User: The target is a peptidase M15B domain-containing protein from a Gammaproteobacteria bacterium: MSKERVFRSVAESNVIVELHQKLGIPADYAARTGLVQQRTPDDLVDIGVDVFDRPQRLRMEAATAWAGLVEAASLDGVTVQLVSAYRSFEYQVDLIQRKVEAGESIREILTRIAAPGYSEHQGGCAVDVTSPGSDSLTELFEETQAFRWLVASAVDHQFVLSYPRSNPYGVVFEPWHWCYQPIE

The starting binder is a nanobody, numbered sequentially along its chain: QVQLVESGGGLVQAGGSLRLSCAASGRTSDALAIGWFRQAPGKERESVAAIELKRGRTHYADSVKGRFTISRDNSKNTVYLQMNSLKPEDTAVYYCAANTEGGGLNAHWYDYWGQGTQVTVSS

Where do they meet?

Model: The target offers a helical face including Tyr91, Leu95, Arg98, Lys99 and Arg112, a patch from Val51 to Arg54, and a loop from Gly133 to Thr138. The binder's CDR3 meets the helical face and loop, CDR1 the patch, and CDR2 the patch and loop. All structures and outcomes here are model predictions, unverified by measurement. Each variant is compared with the baseline, the best design so far.

User: How would Asn106 to Lys in CDR3 change engagement with the target?

Model: It greatly weakens predicted engagement. Asn106 only grazes the target's Leu137, yet with lysine the binder has no reliable placement. So light a contact does not explain the loss, though a long, charged side chain may fit poorly here.

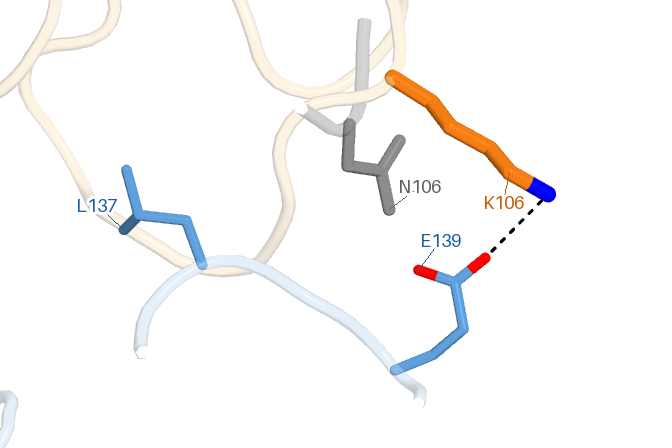
Asn106 to Lys near target Leu137 and Glu139, with the old side chain gray, the new one orange and target residues blue. These views use one predicted model apiece and draw its polar contacts as dashes; only those that persist from model to model count as bonds in the text.

User: Does the Glu101 to Tyr variant gain or lose affinity?

Model: It loses a great deal of predicted affinity. In CDR3, Glu101 forms salt bridges with the target's Arg87 and Arg98, hydrogen-bonds to Tyr91 and rests against Leu95. Tyrosine leaves no convincing complex, probably because a bulky neutral ring cannot replace that charge pairing.

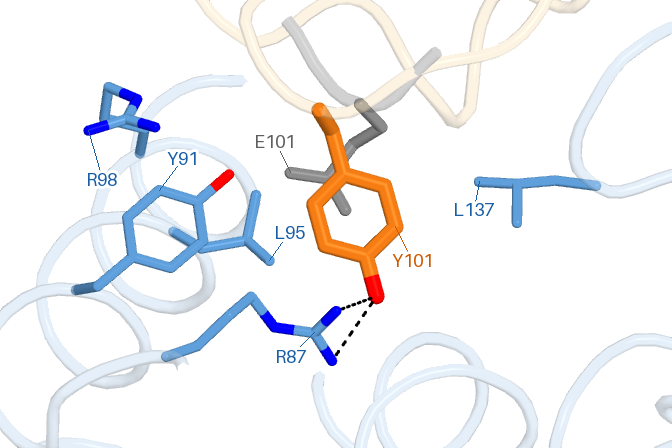
Glu101 to Tyr among target Arg87, Tyr91, Leu95 and Arg98.

User: Does Thr100 to Val, next door, damage binding?

Model: It does; predicted binding suffers. Threonine hydrogen-bonds to the target's Arg98, whereas valine, similar in size but lacking the hydroxyl, merely leans against it. Valine seemingly offers too little in exchange.

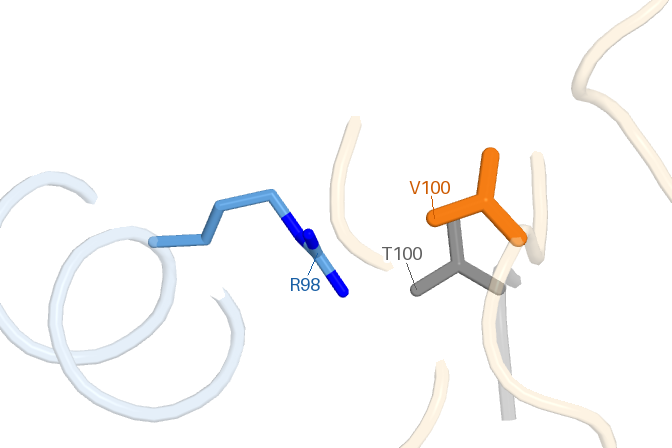
Thr100 to Val beside target Arg98.

User: How would you classify binding after Leu105 to Gly in CDR3?

Model: Decreased, in the model. Leucine's faint contact with the target's Asp135 disappears, although the binder's Gly104 gains a backbone hydrogen bond with target Ser136. Another glycine in this glycine-rich loop may make it too flexible.

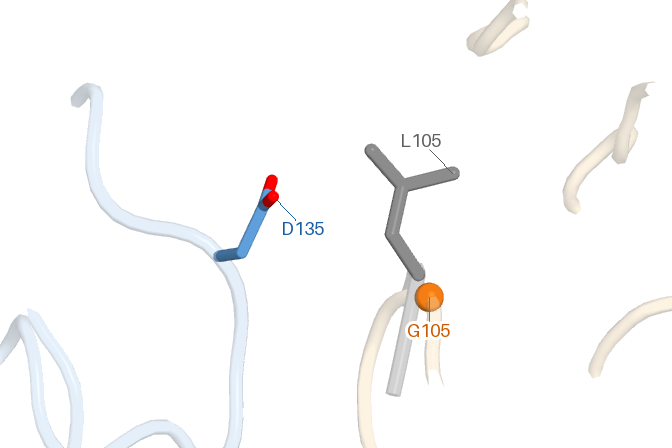
Leu105 to Gly near target Asp135.

User: What does Leu32 to Phe in CDR1 do to engagement?

Model: Predicted engagement weakens sharply. Leucine nestles against the target's Phe52 and Arg54, while phenylalanine leaves the binding position uncertain. Both are hydrophobic, so size or shape is the likely problem.

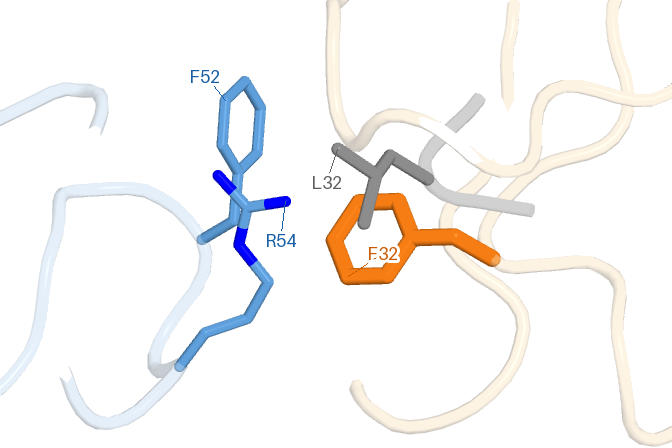
Leu32 to Phe beside target Phe52 and Arg54.

User: Is affinity gained or lost with Glu52 to Gly in CDR2?

Model: Much is lost, by prediction, and no dependable complex emerges. Glu52 lies against the target's Phe52. Glycine may both remove that supporting surface and loosen CDR2.

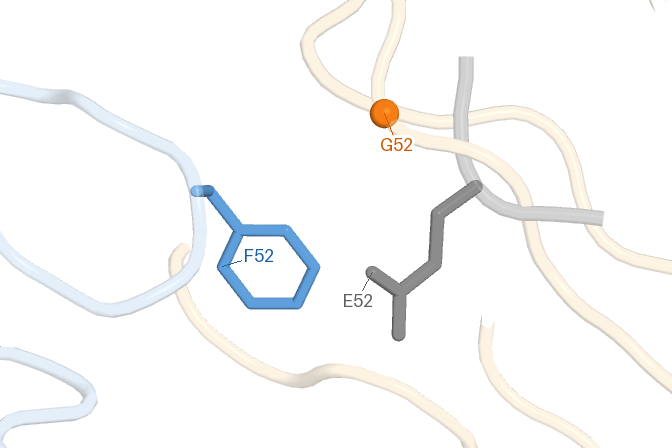
Glu52 to Gly beside target Phe52.

User: Does Tyr110 to His in CDR3 harm binding?

Model: It doesn't; predicted binding improves, and this becomes the baseline. Either residue only brushes the target's Lys99, so the effect is probably indirect. The binder's His59 now rests against target Asp135, and its Gly104 backbone hydrogen-bonds to that residue. These gains may outweigh the binder's Glu52 nearing the like-charged Asp135 and its Tyr112 drawing away from target Arg98.

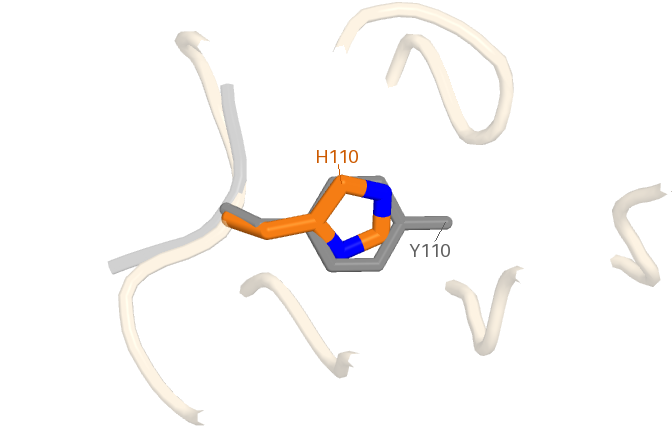
Tyr110 to His, with no target residue close enough to be drawn.

User: With Glu101 to Gln, is binding increased, decreased or unchanged?

Model: Greatly decreased, as modelled. Glutamine keeps the contact with the target's Leu95 but loses those with Arg87, Arg98 and Tyr91. Elsewhere, the binder's Trp109 reaches target Trp176, but its His59 and Gly104 release Asp135, and its Arg55 loses a salt bridge with target Asp53. Glutamine is nearly glutamate's shape, which points to the missing charge.

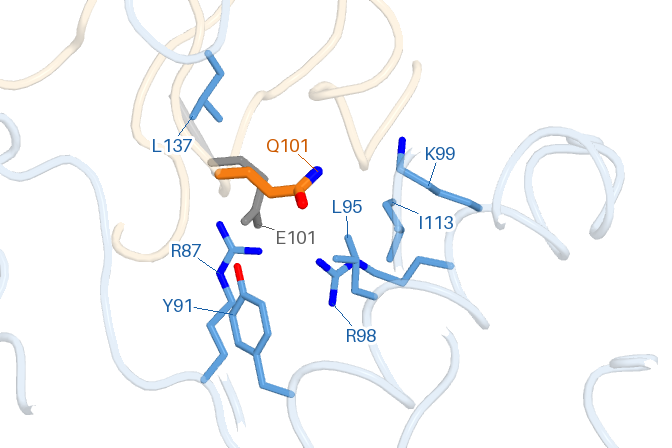
Glu101 to Gln among target Arg87, Tyr91, Leu95 and Arg98.

User: How would Ala31 to Val, Arg55 to Gly, Glu101 to Leu and His110 to Tyr together change engagement?

Model: They weaken predicted engagement. Leu101 still touches the target's Tyr91 and Leu95 but makes no salt bridge or hydrogen bond, and Gly55 gives up the pairing with target Asp53. Binder position 31 makes no lasting contact either way, while 110 undoes an earlier gain. The lost charges are plausible causes, but the effects cannot be separated.

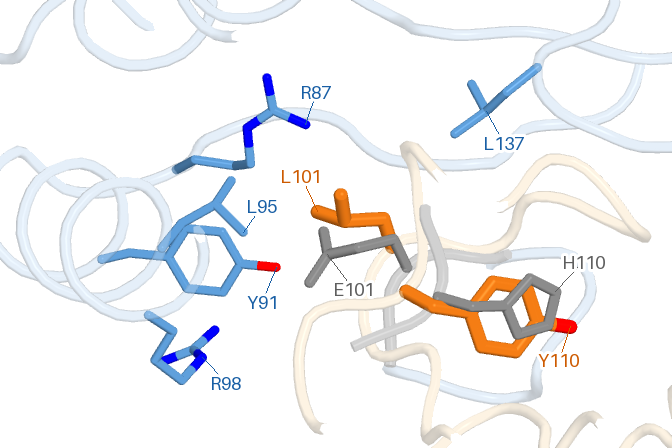
Glu101 to Leu and His110 to Tyr, with target Arg87, Tyr91, Leu95 and Arg98.

User: Does a variant with Arg55 to Lys and His108 to Ser gain or lose affinity?

Model: It gains predicted affinity, and both substitutions enter the baseline. In CDR2, lysine preserves the salt bridge with the target's Asp53. In CDR3, serine loses histidine's hydrogen bond to target Arg112 but still touches it and keeps the backbone bond to Lys99. The binder's Arg57 switches its hydrogen bond from the target's Ser134 backbone to Val51's, and its Gly103 backbone bonds to target Ser136. That rearrangement may help, but neither substitution can be credited alone.

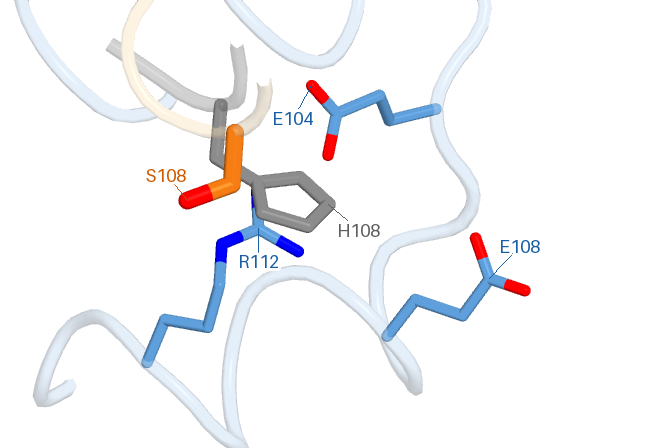
His108 to Ser near target Glu104, Glu108 and Arg112.

User: Do Arg57 to Val and Trp109 to Ile damage binding?

Model: They don't; predicted binding is about stable, and the baseline stays. Valine drops the bond to the target's Val51. Isoleucine loses tryptophan's contacts with target Leu95 and Ile113, but still touches Leu137 and keeps the backbone bond to Lys99. The lost contacts look dispensable, or are offset as the binder's Leu32 regains target Arg54.

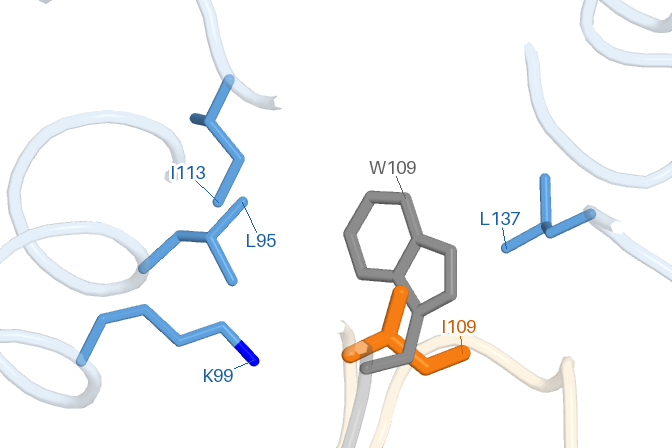
Trp109 to Ile among target Leu95, Lys99, Ile113 and Leu137.

User: How would you classify Leu32 to Phe combined with Tyr112 to Met?

Model: Predicted binding is greatly decreased, with no trustworthy arrangement of the chains. In the baseline, Leu32 sits against the target's Phe52, and Tyr112 skims target Arg98. Phenylalanine alone had a similar effect earlier, so this says little about methionine.

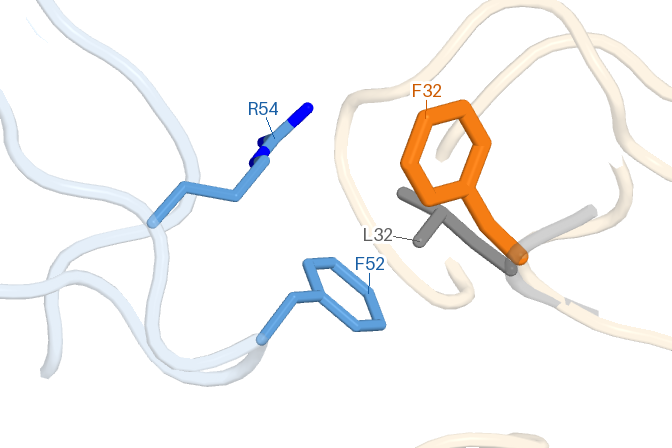
Leu32 to Phe, laid onto the baseline's pose, beside target Phe52 and Arg54.

User: What happens to engagement with Leu32 to Ile, Gly103 to Tyr, Leu105 to Tyr and Ser108 to Thr?

Model: It weakens greatly in the prediction, and the binder finds no clear position. Beforehand, Leu32 touches the target's Phe52, while the backbones of Gly103, Leu105 and Ser108 bond to target Ser136, Asp135 and Lys99, respectively. Tyrosines could crowd that close approach, but no single cause is isolated.

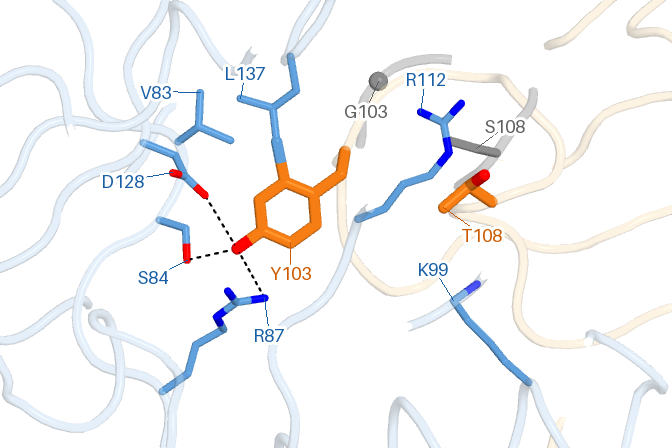
Gly103 to Tyr and Ser108 to Thr, with target residues including Arg87, Lys99, Arg112 and Leu137.

User: Does Glu101 to Gln gain or lose affinity on the present baseline?

Model: It loses predicted affinity, though less severely than before. The salt bridge with the target's Arg98 and the contacts with Tyr91 vanish, while Leu95 stays in touch. The binder's Trp109 gains contacts with target Arg112 and the Leu137 backbone but loses its bond to Lys99. Again, the negative charge appears to matter.

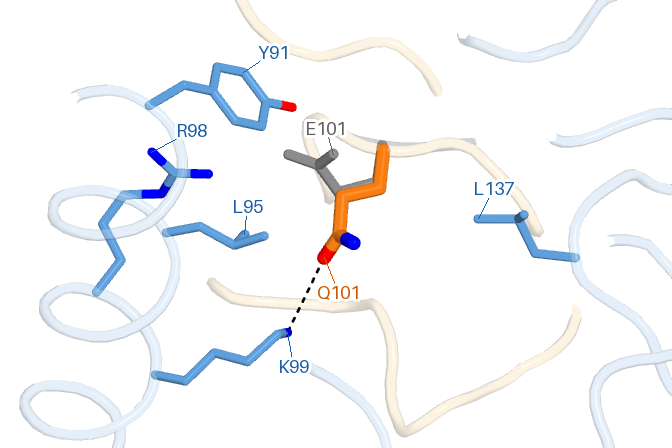
Glu101 to Gln among target Tyr91, Leu95, Arg98 and Lys99.

User: Do Thr100 to Leu, Ala107 to Pro, Ser108 to His and Tyr112 to Trp hurt binding?

Model: They don't; predicted binding improves, and all enter the baseline. Leu100 trades a hydrogen bond for packing against the target's Arg98, which the binder's Trp112 and Asp111 now also press against. His108 keeps serine's contacts, and Pro107, without a steady contact itself, may stiffen CDR3. Enclosing the arginine more fully could explain why leucine is accommodated where valine fared worse, but no substitution is isolated.

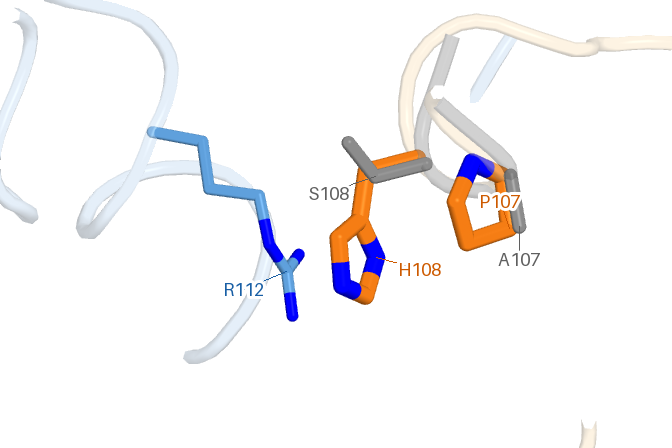
Ser108 to His and Ala107 to Pro, with target Arg112.

User: Is binding increased, decreased or unchanged by Trp109 to Ala?

Model: Roughly unchanged in the model, so the baseline stays. Alanine loses the contacts with the target's Leu95, Ile113 and Leu137, keeping only the backbone bond to Lys99. As with isoleucine, this suggests that the large ring adds little overall.

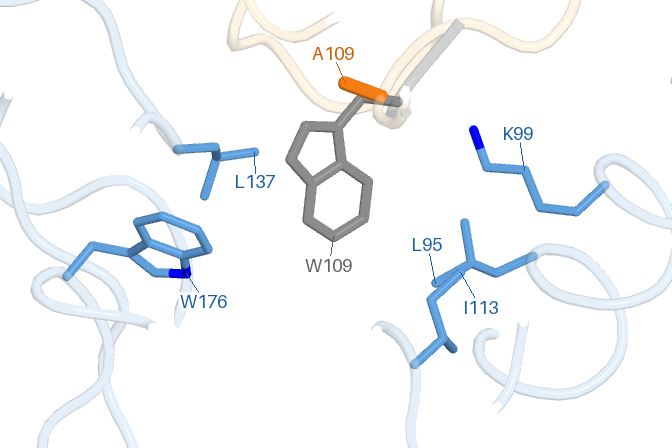
Trp109 to Ala among target Leu95, Lys99, Ile113, Leu137 and Trp176.

User: Which design is best overall?

Model: The one carrying Arg55 to Lys, Thr100 to Leu, Ala107 to Pro, Tyr110 to His and Tyr112 to Trp, with His108 restored. It is predicted to bind far better than the start, with a confidently modelled interface: QVQLVESGGGLVQAGGSLRLSCAASGRTSDALAIGWFRQAPGKERESVAAIELKKGRTHYADSVKGRFTISRDNSKNTVYLQMNSLKPEDTAVYYCAANLEGGGLNPHWHDWWGQGTQVTVSS

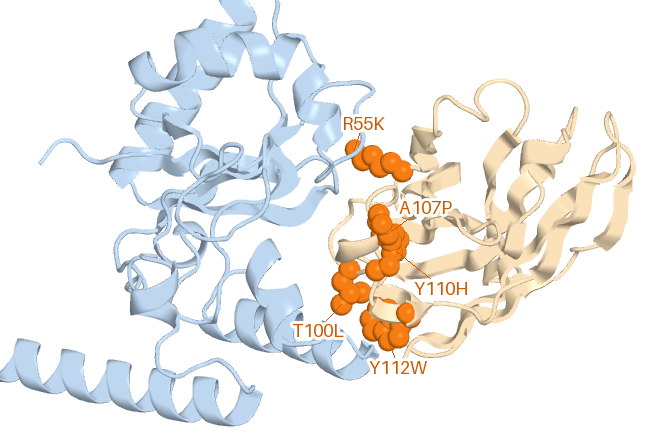
The final complex, with the target pale blue, the binder pale orange and side chains that differ from the start as orange spheres.

User: What does this target want from a binder?

Model: The predictions favor glutamate at binder position 101, pairing with the target's Arg98 and hydrogen-bonding to Tyr91. Around it, the binder's Asp111 pairs with target Arg98 and Lys99, while Leu100 and Trp112, supported only as part of a combination, flank that arginine. They also favor keeping binder Gly104, Leu105 and Asn106 along the target's Asp135 to Leu137 loop, and histidine at 110. At the target's Phe52 and Asp53, the best design keeps binder Leu32, Glu52 and a positive charge at 55.

Binder position 109 tolerates smaller side chains, and 108 accommodates histidine or serine. The predictions disfavor neutral residues at 101, phenylalanine at 32, glycine at 52 or 105, valine at 100 and lysine at 106.